Designing an antibody Fv against a putative DNA-binding protein

A tyrosine on a loop of the target, a putative DNA-binding protein of the MmcQ/YjbR family, sits between the antibody's heavy chain (HC) and light chain (LC) and touches both. All structures and outcomes here are computational predictions, and none comes from an assay.

Target sequence: MEMRERLLEFALSLPEAWEDEPWEGDTVAKVAKKIFVFLGSPDGFTVKLTSEAHGHAMTVEGAEPAGYGLGKSGWVSVPYSKAPGFEVLRDWVEESYRNVAPKRLVKLLDGQA

Starting design: VH: QVQLVQSGAEVKKPGSSVKVSCKASGYSIKISLFHWVRQAPGQGLEWMGIIVPMLGATYYNQRFKGRVTITADESTSTAYMELSSLRSEDTAVYYCARTRFPGDDDVYWGQGTLVTVSS VL: DIVMTQTPLSLSVTPGQPASISCRSSQSLQFSDNYNFLHWYLQKPGQSPQLLIYKASRRASGVPDRFSGSGSGTDFTLKISRVEAEDVGVYYCMQSFDEESTFGQGTKLEIK

That tyrosine is Y68, and the site also includes hydrophobic F38, L70 and W75 and charged E64 and K72. Antibody residues always carry HC or LC, while unprefixed residues are the target's. Numbering is sequential along each chain.

What happens with HC Y27->I and HC F101->H? HC Y27, in CDR-H1, rests against W23, and HC F101, in CDR-H3, against F38, A66, L70 and W75. Predicted binding is reduced, so the starting design remains the parent sequence. The isoleucine keeps W23, but the histidine finds no lasting contact. A polar ring probably suits this hydrophobic patch poorly, although neither edit is tested alone.

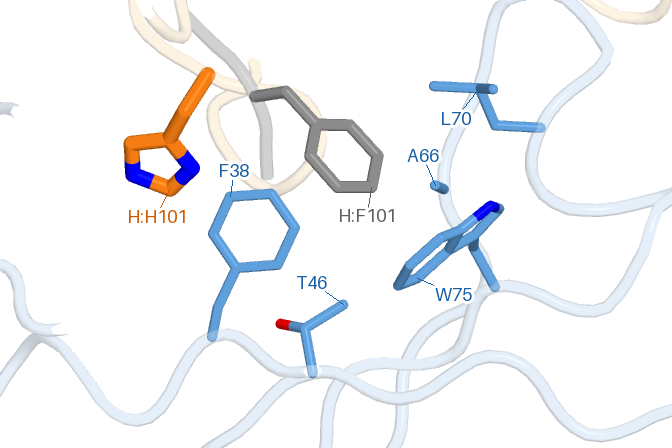
HC F101->H beside target F38, L70 and W75, with the old side chain gray, the new one orange and target residues blue. Only one of the repeated predictions is pictured each time, with dashes for its possible hydrogen bonds; the discussion ignores those that don't recur across predictions.

How do HC F101->W, LC S32->R and LC S101->R fare? The phenylalanine occupies that same patch, while the serines only graze M58 and Y68, respectively. This design scores far below the parent sequence in silico. The tryptophan meets F38, G67 and W75 but misses A66 and L70, and the arginines hydrogen bond to H54 and the Y68 backbone. The added bulk or charge may cost more than those bonds return.

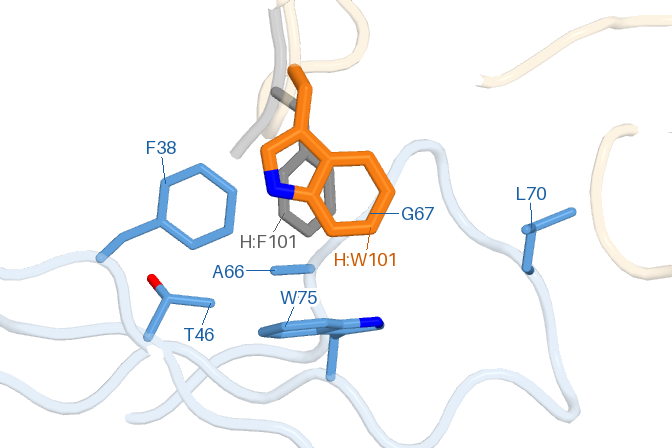
HC F101->W with target F38, G67, L70 and W75.

What follows from HC P102->M and LC F97->L? The CDR-H3 proline touches T46, and the CDR-L3 phenylalanine lies against K72. Predicted binding is improved, and both edits enter the parent sequence. The methionine keeps T46 and reaches E64, P65, A66 and S77, while the leucine keeps K72 and adds a backbone hydrogen bond with G69. Broader packing by a long, flexible side chain plausibly helps, but either edit could be responsible.

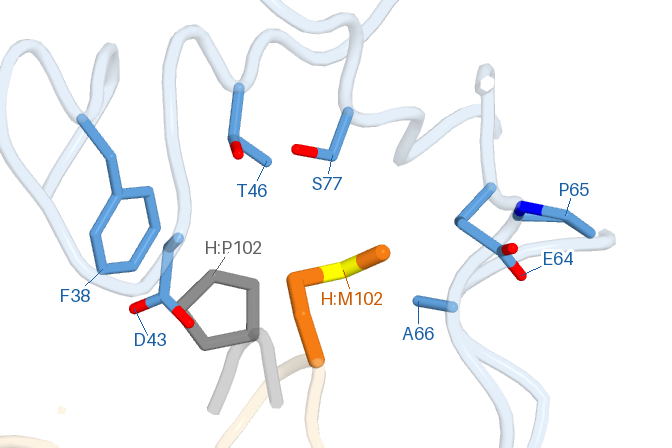
HC P102->M with target T46, E64, P65, A66 and S77.

What do HC D104->V and LC E99->Y do? Both acidic residues brush Y68, and LC E99 also skims G69. Predicted binding is essentially unchanged, and neither edit is kept. The valine settles against Y68 to no evident benefit, while the new tyrosine stays at the margin.

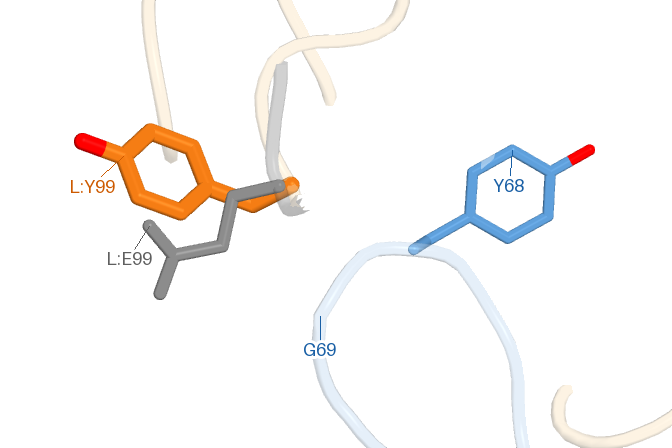
LC E99->Y near target Y68 and G69.

What about HC S28->F, LC S96->W and LC L97->Q? HC S28 touches P22 and W23 and hydrogen bonds to the P22 backbone. LC S96 and LC L97 make backbone hydrogen bonds with Y68 and G69 and lean on Y68 and K72, respectively. Computed binding goes down sharply, and the edits are dropped. All those hydrogen bonds vanish, and LC F31 loses G71 and K72. Tryptophan in place of a small serine may push CDR-L3 away from the target loop, though the other edits could contribute.

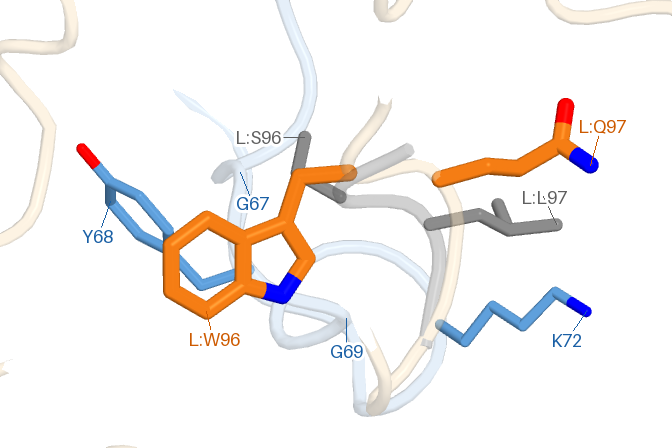
LC S96->W and LC L97->Q with target Y68, G69 and K72.

Where do LC Y35->R, LC K55->N and LC E99->Y lead? LC Y35, in CDR-L1, contacts M58 and P65 and hydrogen bonds to the A63 backbone. LC K55, in CDR-L2, forms a salt bridge with E64, and LC E99 is peripheral. The design is computed to be about level with the parent sequence, which stays. The arginine retains only P65, and both LC K55 and LC R58 lose their bridges to E64, suggesting that these are dispensable.

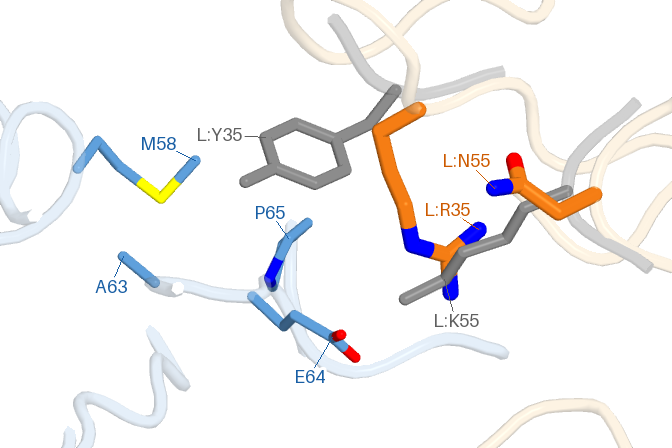
LC Y35->R and LC K55->N with target M58, A63, E64 and P65.

What comes of HC I31->L and LC D98->F? The isoleucine touches P22, and the aspartate pairs with the charge of K72. Predicted binding holds roughly steady, and the edits are not adopted. The leucine adds D26 and F38, while the phenylalanine lies along K72 and makes a backbone hydrogen bond with G69. These contacts may just offset the lost salt bridge.

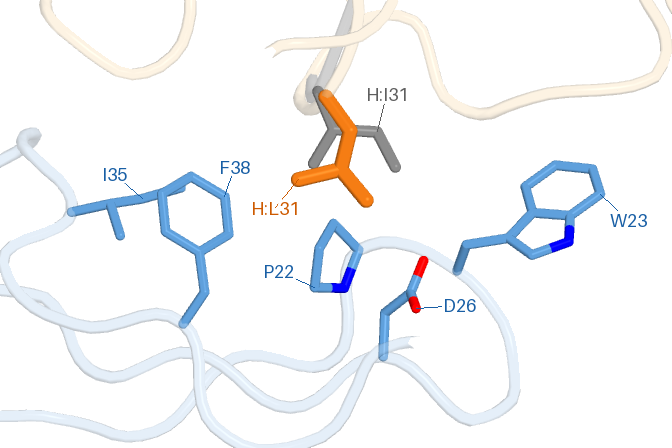
HC I31->L with target P22, D26 and F38.

How does a design with HC S28->P, LC Y35->I and LC E99->R compare? The serine contacts P22 and W23, the tyrosine M58, A63 and P65, and the glutamate hardly reaches Y68 and G69. It outperforms the parent sequence in silico and replaces it. The proline keeps P22 and W23 without the hydrogen bond, the isoleucine keeps only P65, and the arginine remains peripheral. The contacts do not explain the gain, though proline might stiffen CDR-H1.

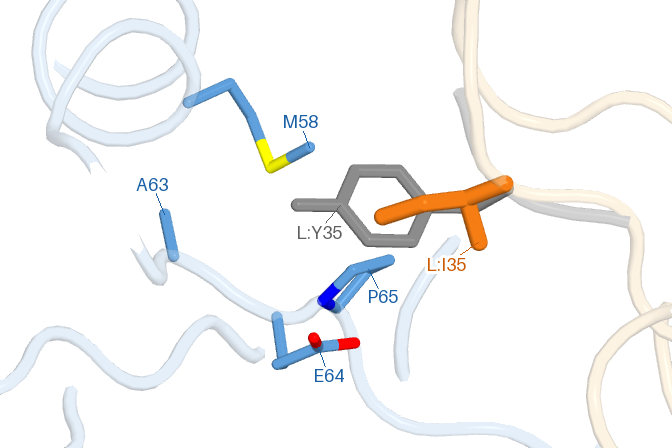
LC Y35->I with target M58, A63, E64 and P65.

What is the effect of HC R100->I and LC S96->M? The CDR-H3 arginine has no stable partner in this parent sequence, while the serine holds Y68 through packing and a backbone hydrogen bond. The pair is computed to be unfavorable and is set aside. The isoleucine only grazes Y68, and the methionine touches it but loses the bond. Tryptophan here loses it too, so this position may lack room for large side chains.

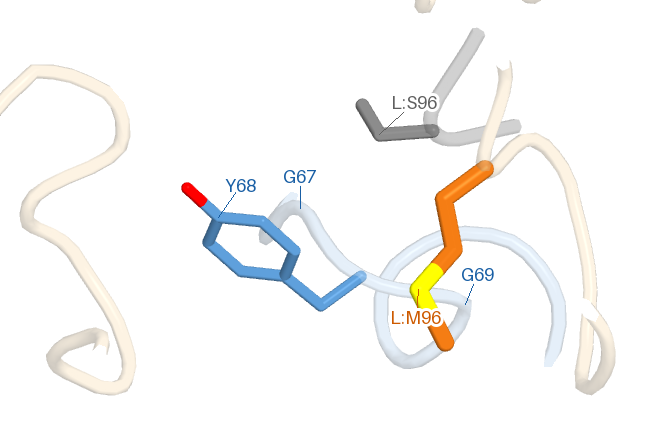
LC S96->M with target G67, Y68 and G69.

What if the edits are HC L33->M and HC H35->V, both in CDR-H1? The leucine is in faint contact with Y68 and L70, and the histidine sits against Y68. Computed binding stays about the same, and the parent sequence stands. Both new side chains meet Y68, so this wall of its pocket appears to tolerate different nonpolar shapes.

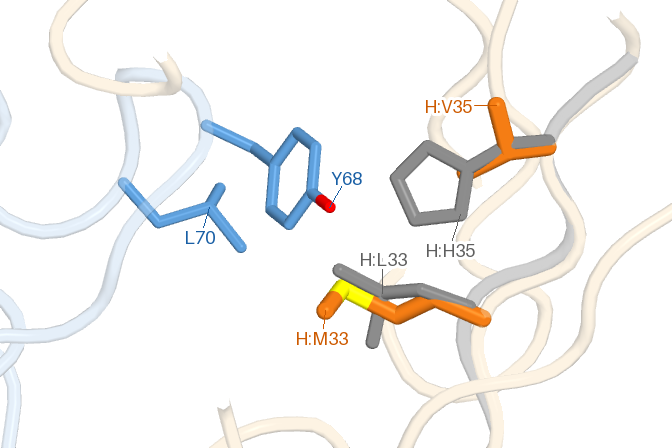
HC L33->M and HC H35->V with target Y68 and L70.

How do HC F101->L and LC F31->M turn out? HC F101 covers F38, L70 and W75, while LC F31, in CDR-L1, spans H54, M58, P65, G71 and K72. Predicted binding is about unchanged, and neither edit is carried forward. The leucine trades W75 for A66, and the methionine gives up H54 and M58. Hydrophobic packing without an aromatic ring seems adequate in this combination.

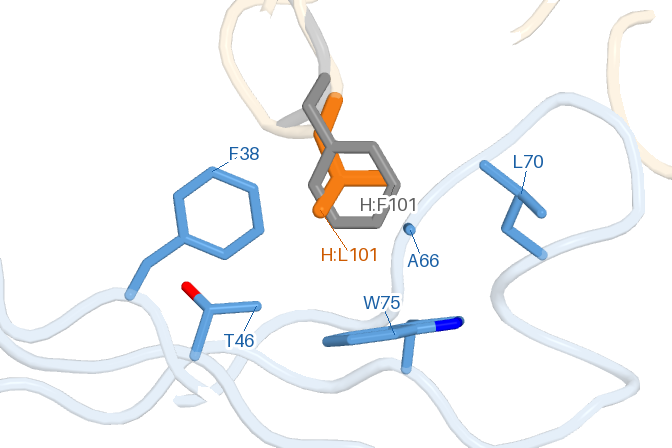
HC F101->L with target F38, A66, L70 and W75.

And HC F101->M with LC F37->W? The first phenylalanine sits on the hydrophobic patch, and the second, in CDR-L1, lies along P65, A66 and G67. The design underperforms in silico and is discarded. Both replacements keep those contacts, and the methionine adds A66 and a backbone hydrogen bond with G67. However, HC M102 loses T46 and LC F31 loses M58, hinting that the larger ring or the methionine displaces its neighbors.

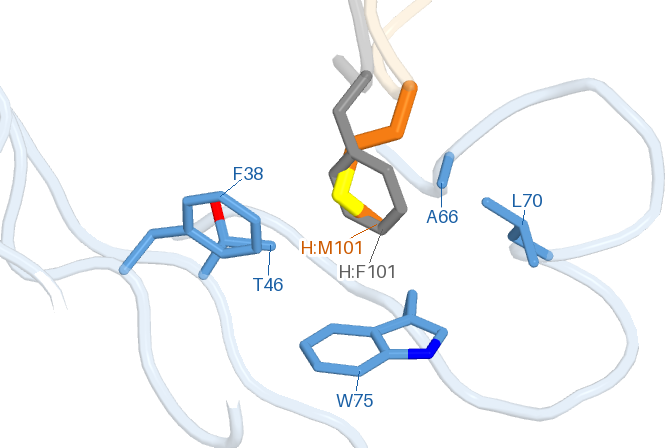
HC F101->M with target F38, A66, L70 and W75.

What results from HC M54->I, LC F31->Y and LC S96->A? HC M54, in CDR-H2, touches I35 and F38 and has a backbone hydrogen bond with I35. LC F31 contacts H54, M58, P65, G71 and K72, and LC S96 holds Y68. There is no clear change in predicted binding, so the parent sequence remains. The isoleucine loses the I35 bond, perhaps balanced by the tyrosine's new hydrogen bonds to H54 and the G71 backbone. Alanine preserves the Y68 bond, consistent with a preference for small residues there.

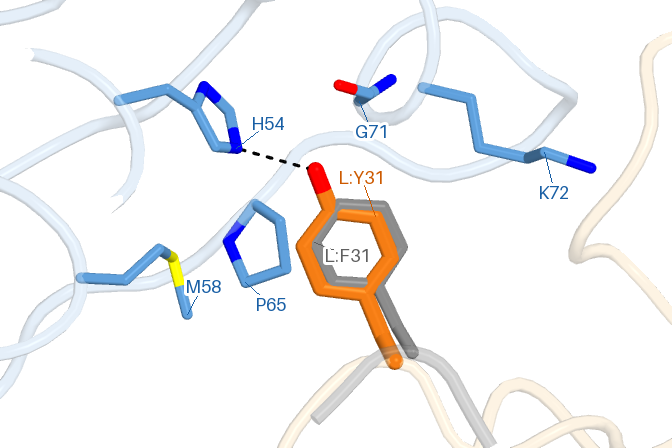
LC F31->Y with target H54, M58, P65, G71 and K72.

What do HC L33->Y and HC M102->L bring? HC L33 lightly touches Y68 and L70, and HC M102 stretches across T46, E64, P65, A66 and S77. Computed binding goes down, and both edits are left behind. The tyrosine gains firmer contact with Y68 and L70 and a hydrogen bond to the G67 backbone, but the new leucine misses E64 and P65. Its shorter reach may be the cause, or the tyrosine may crowd the pocket.

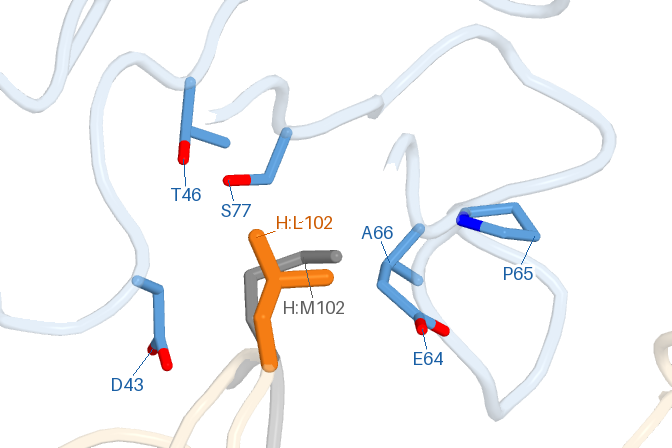
HC M102->L with target T46, E64, P65, A66 and S77.

How does the interface respond to HC P28->V and HC V52->W? The proline rests on P22 and W23, and the CDR-H2 valine just reaches L70. Predicted binding is reduced, leaving the parent sequence in place. HC V28 loses W23, while the tryptophan presses against Y68 and L70. A looser CDR-H1 or excess bulk beside Y68 could account for the drop.

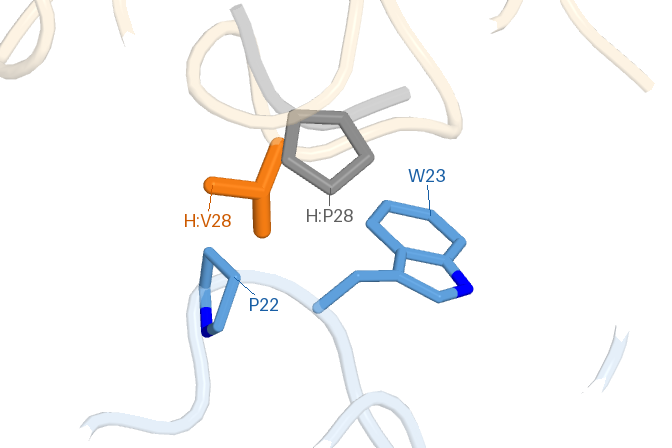
HC P28->V with target P22 and W23.

The best design overall carries HC S28->P, HC P102->M, LC Y35->I, LC F97->L and LC E99->R. It scores far above the starting design in silico, and its interface is predicted with confidence.

Final design: VH: QVQLVQSGAEVKKPGSSVKVSCKASGYPIKISLFHWVRQAPGQGLEWMGIIVPMLGATYYNQRFKGRVTITADESTSTAYMELSSLRSEDTAVYYCARTRFMGDDDVYWGQGTLVTVSS VL: DIVMTQTPLSLSVTPGQPASISCRSSQSLQFSDNINFLHWYLQKPGQSPQLLIYKASRRASGVPDRFSGSGSGTDFTLKISRVEAEDVGVYYCMQSLDRESTFGQGTKLEIK

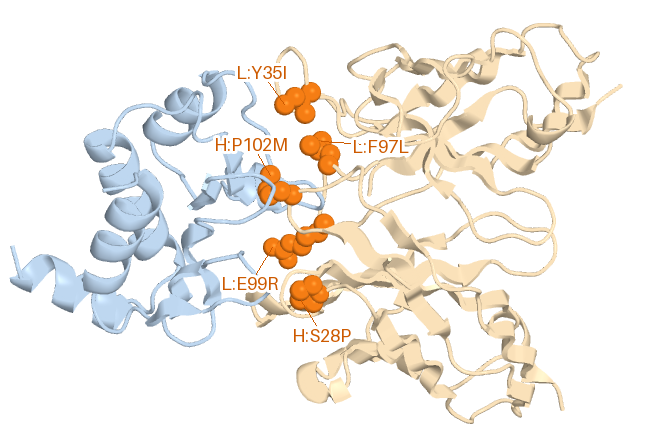
The whole final complex, with the target pale blue, the binder pale orange and side chains that differ from the start as orange spheres.

So what does this target want from a binder? The predictions favor a close, largely hydrophobic fit around the stretch from P65 to K72, though edits made in groups leave each position's role an inference. Y68 is enclosed by HC H35, HC I50 and a small residue, serine or alanine, at LC 96, while CDR-L3 pairs its backbone with Y68 and G69. HC 101 suits phenylalanine or leucine against F38 and L70, and HC 102 suits the reach of methionine. Proline at HC 28 fits against P22 and W23, and LC F31 and LC F37 cover P65.

The salt bridges to E64 and K72 appear replaceable. The predictions disfavor designs with large residues at LC 96, with histidine, tryptophan or methionine at HC 101, or with bigger aromatic side chains at HC 33, HC 52 or LC 37, even when those designs gain new contacts.